# Edits to a nanobody designed against Vibrio vulnificus dephospho-CoA kinase

The target was dephospho-CoA kinase from Vibrio vulnificus.

Target sequence: MALVIGLTGGIASGKTTVANLFQQHFAIDIVDADIVARQVVAPGSAGLAAIVDHFGADILTREGELDRGQLRQRIFAHAEEKQWLNALLHPMIRRKMIEDLAQVSSPYALLVVPLLVENQLQTLCDRVLVVDVEEKTQLQRTMDRDGVDEQQVRAILKAQASRHERLALADDVIKNESKDQDLLQQITDLHQKYLAMSKQNR

Starting nanobody, numbered sequentially along the chain: EVQLVESGGGLVQAGGSLRLSCAASGFTFSFFRMGWYRQAPGKQRVVVASILSNGITVYPDSVKGRFTISRDNAKNTVYLQMNSLKPEDTAVYYCAKKGLGAKGELHWGQGTQVTVSS

Computed backbone of the complex, before any changes:
């Protein structure tokens, strides 16, 4: 079973850029938690069928896809419906991620997650890699990218794991401030470490 | 086999300083996050400092800049400099290696007693 690197970072940290560079330069396979979550409720999936059975066909768009906006409305004020949905989906997502990780052909794999604090996803990772930027950098990048003011961005940051909390879990860190040249060198160094560790785990 | 051997504990008066050392063997030291934990009588073992393989340090708010972790990868050694010691710092201090896994299995040393008298 391949060594699994849990890749995470705060808003605007650049974790997608880091994942793409691992893939582009070193052919490292990526399992992305957001993609898996969408796949388990895609048309034709058992997840979508169960959601339709529970909520009715009104939960579908005209194209037969899950209407995520309407689902959000149905569970917003109903904690029991949210609990039902999570109990349905969490095992499906976890099983799909395990299946995808078993099919990895690279020496190690990246498991890309937006938040690495959920217990069920944490148990899939052998090491935690945090893409780290200072809070002021997160603020500036998010304001520039999304056109929102500082107060709105600080509300988003407060809703996420703090930089301190992410670093408390990290095995390795990539610093992604303003210099992209340093990024590839950090990735190259980590790639060599992860190769060495994957051979030791055989 | 992973081995961690702590030293440098002892009795010290409040306001004093101690430097703990941890000699590590049995693994590729430079690859792993290391830490210092402490356990006071009747309390849970808690982290007081961590250091990543590249030298980045992480401290909980409770130690407020009084403790400094460092590592020497050439000597396979991790250190804890403790300054401005208080009686509430009295505990057994453990060196730890974070293993595989997101929360990581921790490999522990035997611990070294630190006693701070008023």
């Amino acid at each position: 079973m391949a060594l699994v690197i849990g890749l995470t970072g705060g808003i605007a940290s650049g974790k997608t850029t880091v994942a793409n560079l691992f893939q582009q330069h070193f052919a490292i396979d990526i399992v992305d938690a957001d993609i898996v979550a969408r796949q388990v409720v895609a048309p034709g999936s058992a997840g979508l069928a169960a959601i339709v059975d529970h909520f009715g066909a009104d939960i579908l768009t005209r194209e037969g896809e899950l209407d995520r906006g309407q689902l959000r409305q149905r569970i917003f004020a109903h904690a029991e419906e949210k609990q039902w949905l999570n109990a349905l989906l969490h095992p499906m997502i976890r099983r799909k991620m395990i299946e995808d990780l078993a099919q990895v052909s690279s020496p190690y794999a990246l498991l890309v997650v937006p938040l690495l604090v959920e217990n069920q996803l944490q148990t899939l990772c052998d090491r935690v890699l945090v893409v780290d930027v200072e809070e002021k950098t997160q603020l500036q990048r998010t304001m520039d990218r999304d056109g929102v003011d500082e107060q709105q961005v600080r509300a988003i940051l407060k809703a996420q794991a703090s930089r301190h909390e992410r670093l408390a879990l990290a095995d390795d860190v990539i610093k992604n401030e303003s210099k992209d040249q340093d990024l590839l060198q950090q990735i190259t160094d980590l790639h060599q470490k992860y190769l060495a560790m994957s051979k030791q785990n055989r | 086999e992973v081995q961690l051997v702590e030293s440098g504990g002892g009795l010290v008066q409040a306001g004093g300083s101690l430097r703990l050392s941890c000699a590590a063997s049995g693994f590729t030291f430079s690859f792993f996050r290391m830490g210092w934990y402490r356990q006071a009588p009747g309390k849970q073992r808690v982290v007081v400092a961590s250091i990543l393989s590249n030298g980045i340090t992480v401290y909980p708010d409770s130690v407020k800049g009084r403790f400094t972790i460092s590592r020497d990868n050439a000597k396979n050694t991790v250190y804890l400099q403790m300054n401005s010691l208080k009686p509430e710092d009295t505990a057994v201090y453990y060196c730890a290696k974070k293993g595989l896994g997101a929360k990581g299995e921790l490999h522990w040393g035997q611990g070294t007693q630190v006693t701070v008298s008023s």

All structures and binding effects described here were predicted from computer models of the complex, and none was measured.

## S30I+L52G

S30I+L52G was predicted to be highly detrimental to binding relative to the starting design, the first running best. Binder Leu52, in CDR2, had rested against target Ala170, Asp171, Asp172 and Val173, whereas binder Ser30, in CDR1, had only grazed target Lys193. The variant could not be placed reliably on the target. Glycine has no side chain to cover that patch, making L52G the likelier cause, although neither edit was tested alone.

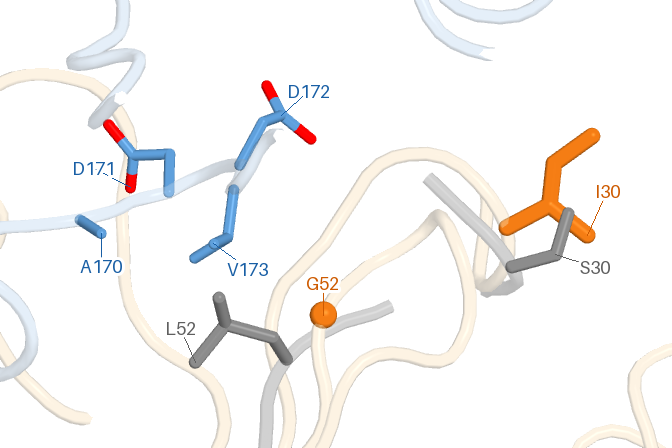
L52G and S30I with target Ala170 to Val173, showing old side chains in gray, new ones in orange and target residues in blue. Each close-up shows one of several predicted models, with close polar atoms joined by dashes; the text goes by what most predictions agree on, which may be fewer bonds.

## F31W+L52Y+I56F+A102S

This variant was expected to bind far less tightly than the running best. Binder Phe31 had lain against target Lys193, Ala196 and Met197 on a helix, binder Ile56 against target Val173 and Lys175 on a strand, and binder Ala102, in CDR3, against target Gln122. These residues and binder Leu52 all grew, so crowding was plausible, but no dependable model of the complex emerged to show it.

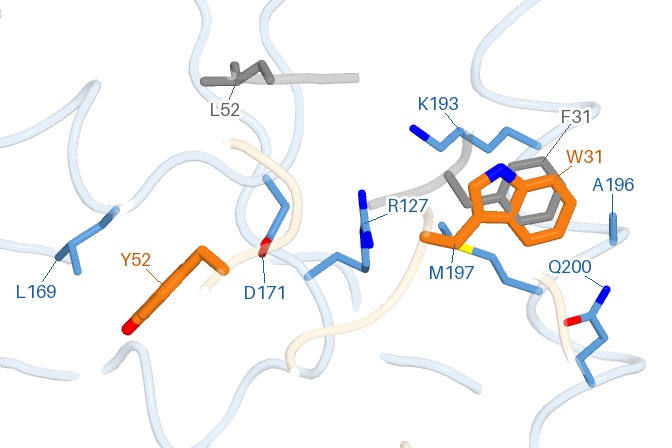
F31W and L52Y with target Arg127, Asp171, Lys193, Ala196 and Met197.

## F31I+R33K

For F31I+R33K, computed binding was much weaker than that of the running best. Binder Arg33, in CDR1, had hydrogen-bonded to the backbone of target Leu167, Ala168 and Ala170, where a helix ends. Lysine kept the positive charge with less reach, while isoleucine removed the flat ring at binder position 31. With the variant's placement uncertain, the two effects could not be separated.

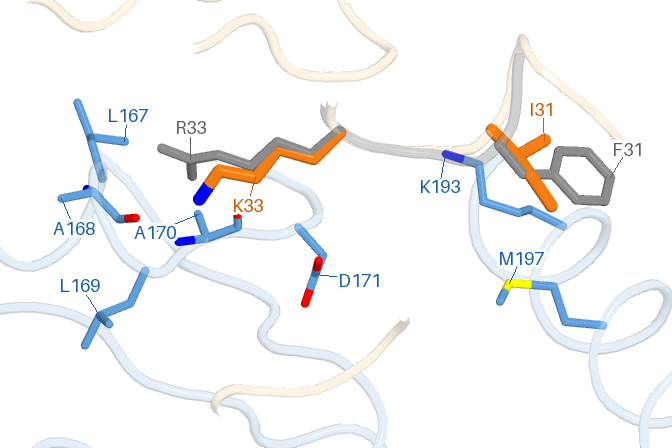
F31I and R33K laid onto the earlier design's pose, with target Leu167 to Asp171, Lys193 and Met197.

## R33Y+V58I

R33Y+V58I seemed to hurt predicted binding severely, and no convincing bound arrangement was found. Binder Val58, in CDR2, had touched target His164 and Leu167, and isoleucine added little bulk. Tyrosine at binder position 33 was the larger chemical change. Backbone carbonyls at the end of a helix suit a positively charged donor, so losing arginine may have mattered more.

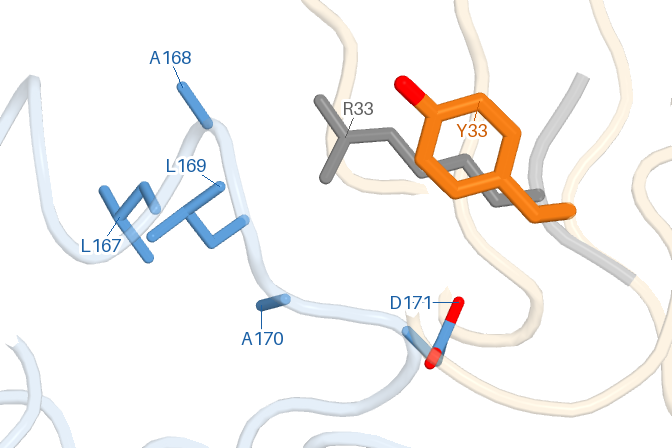
R33Y with target Leu167 to Asp171.

## F32L+Y59F

Modelled target engagement was greatly reduced by F32L+Y59F relative to the running best. Binder Phe32 had leaned on target Met197, and binder Tyr59 had hydrogen-bonded through its backbone to target His164. Leucine remains nonpolar and phenylalanine offers the same backbone, so the old contacts did not readily explain so large a loss. The new ones could not be established.

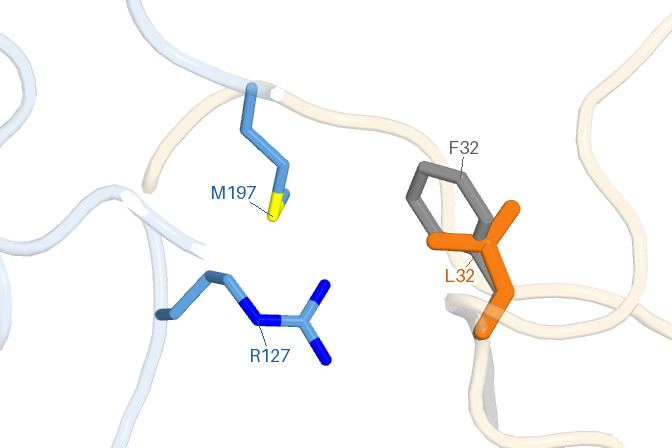
F32L with target Arg127 and Met197.

## R33K+A102G

R33K+A102G was predicted to benefit binding, and both edits were carried forward in a new running best. Binder Lys33 kept hydrogen bonds to the backbone of target Ala168 and Ala170, though not Leu167. Binder Gly102 retained the backbone bond with target Cys125 and exchanged packing against target Gln122 for a backbone bond with it. Binder Lys98 stopped packing against target Asp171 but kept their salt bridge.

Glycine's flexibility may have let CDR3 fit the target backbone more closely. Lysine's acceptance here also pointed toward F31I as the earlier liability, unless Gly102 was masking a cost.

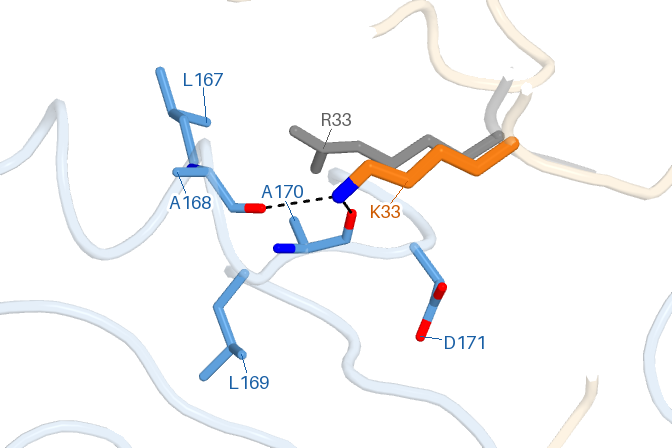
R33K with target Leu167 to Asp171.

## F32W+K33W+Y59H+K98R

This variant was expected to bind much less tightly than the running best, and its position on the target was unresolved. Tryptophan replaced the amine through which binder Lys33 had bonded to the target backbone, and another tryptophan arrived beside it. Lost charge and added bulk in CDR1 offered a reasonable explanation, though the edits to binder Tyr59 and the salt-bridging Lys98 could have contributed.

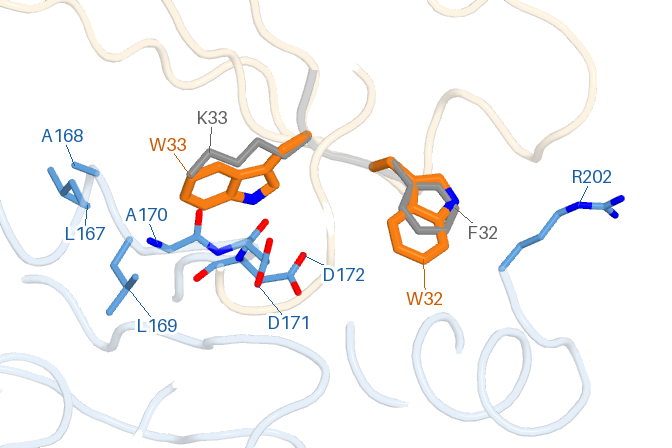
K33W and F32W laid onto the earlier design's pose, with target Leu167 to Asp172 and Arg202.

## V58M+G102E

With V58M+G102E, computed binding was weaker than that of the running best. Binder Val58 had contacted target His164, Leu167 and Ala168, and methionine lost Leu167. Binder Glu102 made no lasting contact, forfeiting glycine's backbone bonds with target Gln122 and Cys125. Both sites appeared to prefer compact residues, but the share due to each was unknown.

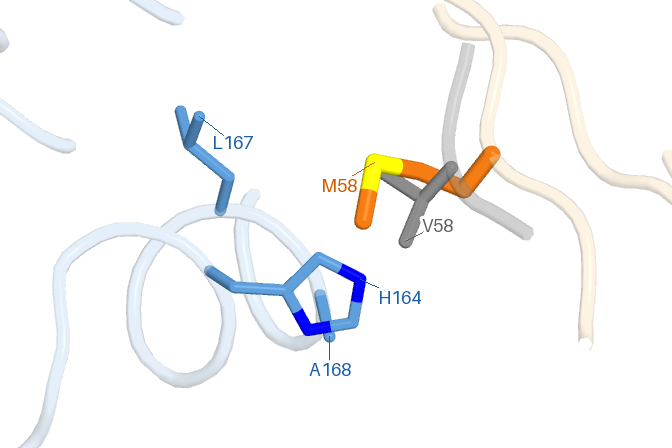
V58M with target His164, Leu167 and Ala168.

## L52R+L100W

L52R+L100W appeared to damage predicted binding badly and gave no trustworthy complex. Binder Leu52 had covered target Ala170, Asp171 and Asp172, and binder Leu100 had rested on target Arg127 and Arg202. Although arginine might seem a match for the aspartates, the patch may have favored nonpolar packing. Alternatively, tryptophan may have been too large for its place in CDR3.

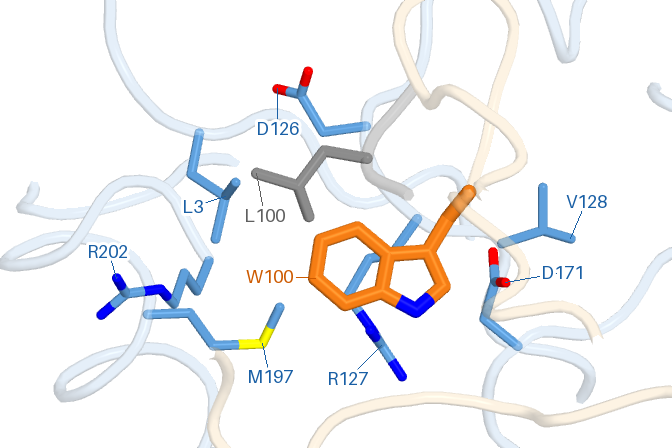
L100W laid onto the earlier design's pose, with target Asp126, Arg127, Met197 and Arg202.

## F32N+K103R

Modelled engagement improved with F32N+K103R, which became the running best. Binder Asn32 traded phenylalanine's contact with target Met197 for a hydrogen bond to target Arg127. Binder Arg103 kept lysine's contact with target Thr123, reached Leu124 and formed a salt bridge with Asp126, an interaction well suited to its broad guanidinium group.

Target Arg127 also gained a bond from the backbone of binder Gly99, lost its contacts with binder Phe31 and Leu100, and came near the like charge of binder Lys97. Binder Lys98 again packed against target Asp171. The new polar contacts presumably outweighed the costs, though neither edit could be credited alone.

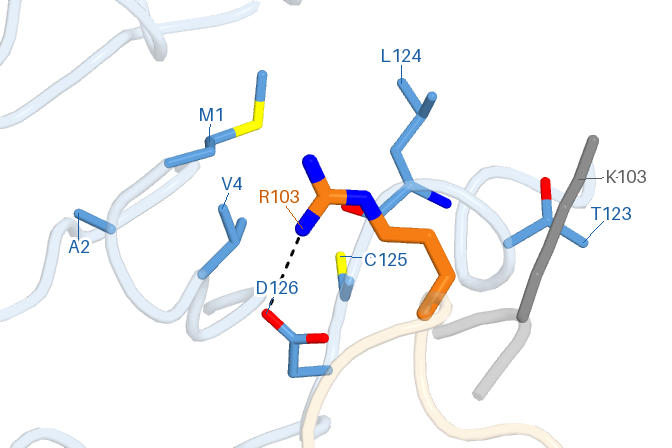
K103R, with the old binder laid onto the new pose, beside target Thr123 to Asp126.

## V58E+G99D

V58E+G99D was predicted to be strongly detrimental relative to the running best. It put one carboxylate where binder Val58 had met target His164, Leu167 and Ala168, and another where the backbone of binder Gly99 had bonded to target Arg127. Burying charge against a largely nonpolar patch could have been costly, but no reliable structure was available to confirm this.

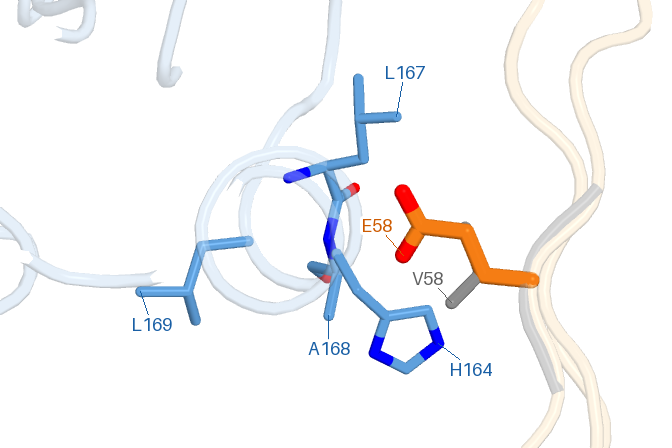
V58E laid onto the earlier design's pose, with target His164 and Leu167 to Leu169.

## V58L+G99R+R103Y+G104L

This variant was expected to hold the target far less tightly than the running best. Binder Tyr103 lay against target Gln122 and Thr123 but could not keep the salt bridge with Asp126. Binder Leu58 lost target His164, and binder Arg99 and Leu104 found no stable partner. Target Arg127 bonded to binder Phe31 in place of positions 32 and 99, and binder Leu52 lost target Asp171 and Asp172. The disruption thus extended beyond the edited sites.

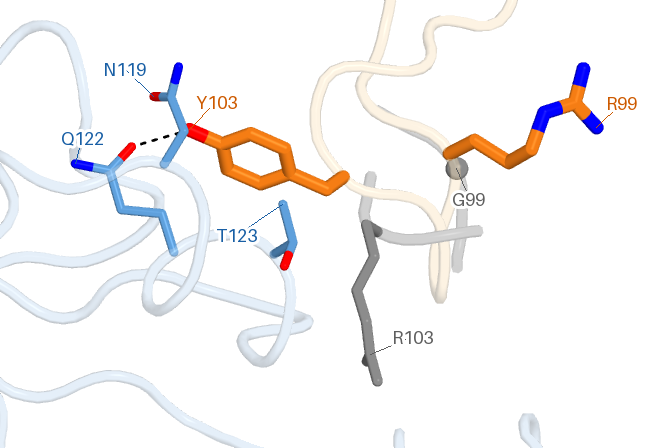
R103Y and G99R, with the old binder laid onto the new pose, beside target Asn119, Gln122 and Thr123.

## S53P+Y59F+K98R+R103I

Computed binding for this variant was far weaker than that of the running best. Proline removed the hydrogen bonds from binder Ser53 to target Asp172 and Lys193, and binder Ile103 lost the salt bridge with target Asp126. Binder Arg98 still paired with target Asp171 and bonded to the Asp126 backbone, but approached the positive target Arg127. Binder Phe59 kept its backbone bond, while binder Phe31 and Leu52 each lost some packing. The missing polar contacts at binder positions 53 and 103 were the most plausible causes.

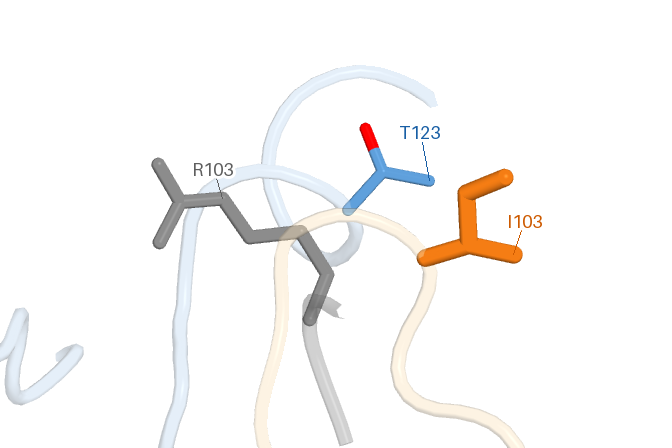
R103I, with the old binder laid onto the new pose, beside target Thr123.

## K33W+G99E+L100V+G102N

These edits seemed to hurt predicted binding greatly, leaving the binding geometry undetermined. Binder Lys33 had bonded to the backbone of target Ala168 and Ala170, and an aromatic replacement again accompanied a large loss. The CDR3 edits could also have disturbed the bond from binder Gly99 to target Arg127, or the packing of binder Leu100 against target Met197 and Gln200. Binder Gly102 had only brushed target Asp126.

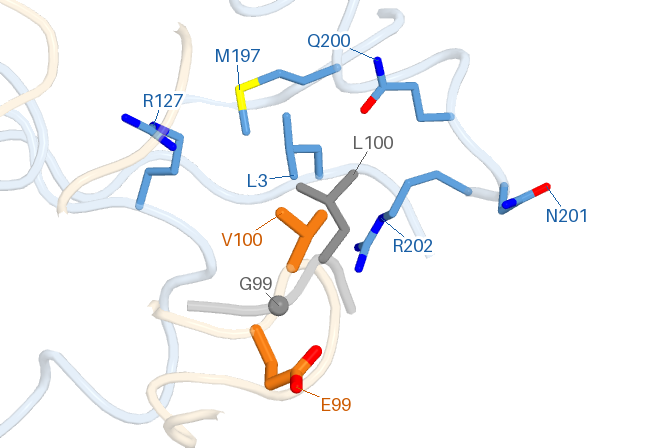
L100V and G99E with target Arg127, Met197, Gln200 and Arg202.

## L52F+G99A+L100P+L106N

Modelled engagement improved relative to the running best, and all these edits were kept. Binder Phe52 covered the same target stretch as leucine, Ala170 to Val173. Binder Ala99 and Pro100 made only glancing contact, giving up their predecessors' interactions, and position 106 had no steady contact before or after.

Binder Phe31 regained its backbone bond to target Arg127, and binder Lys33 and Asn54 gained bonds to the backbone of target Leu167 and Val173, respectively. Binder Asn32 lost target Arg127, and binder Val58 lost target His164 and Ala168. A broader ring or a stiffer CDR3 may have seated the binder better, but the contacts did not single out a cause.

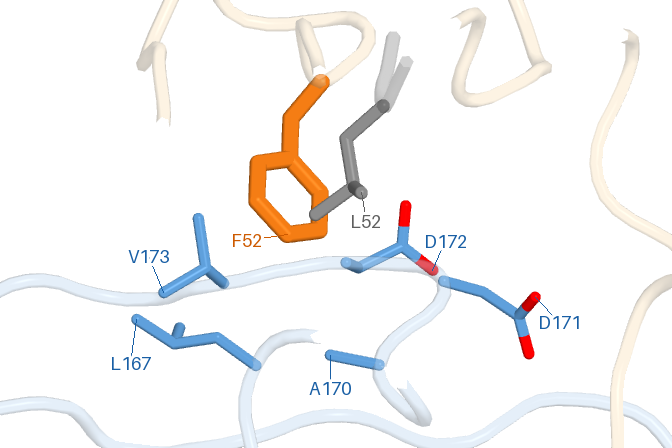
L52F with target Leu167 and Ala170 to Val173.

## F32N+R33K+L52F+G99A+L100P+A102G+K103R+L106N

The best design overall combined these edits. It was predicted to bind far better than the starting design, and its interface was modelled with confidence.

Final sequence: EVQLVESGGGLVQAGGSLRLSCAASGFTFSFNKMGWYRQAPGKQRVVVASIFSNGITVYPDSVKGRFTISRDNAKNTVYLQMNSLKPEDTAVYYCAKKAPGGRGENHWGQGTQVTVSS

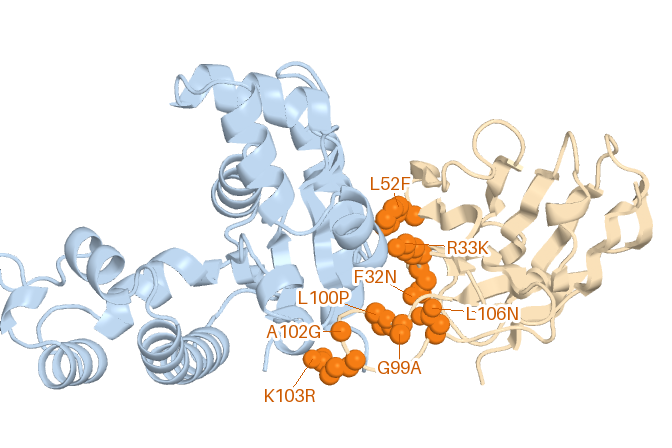
The whole final complex, with the target in pale blue, the binder in pale orange and side chains that differ from the start as orange spheres.

The predictions favored nonpolar packing by binder Phe31 on the target helix bearing Lys193 and Met197, by Phe52 across target Ala170 to Val173, by Ile56 on target Val173 and Lys175, and by Val58 on target Leu167. They also favored positive binder side chains: lysine or arginine at 33 for the exposed target backbone near Ala168, Lys98 for target Asp171 and Arg103 for target Asp126. Small binder residues supplied further hydrogen bonds, Ser53 to target Lys193, Asn54 to target Val173, and Gly101 and Gly102 to the backbone of target Asp126 and Gln122.

The predictions disfavored binders with aromatics at 33, glycine, tyrosine or arginine at 52, proline at 53, charge at 99, residues larger than alanine at 102, uncharged residues at 103, or replacements for Phe31 or Val58. Because every variant combined edits, each of these preferences remained an inference.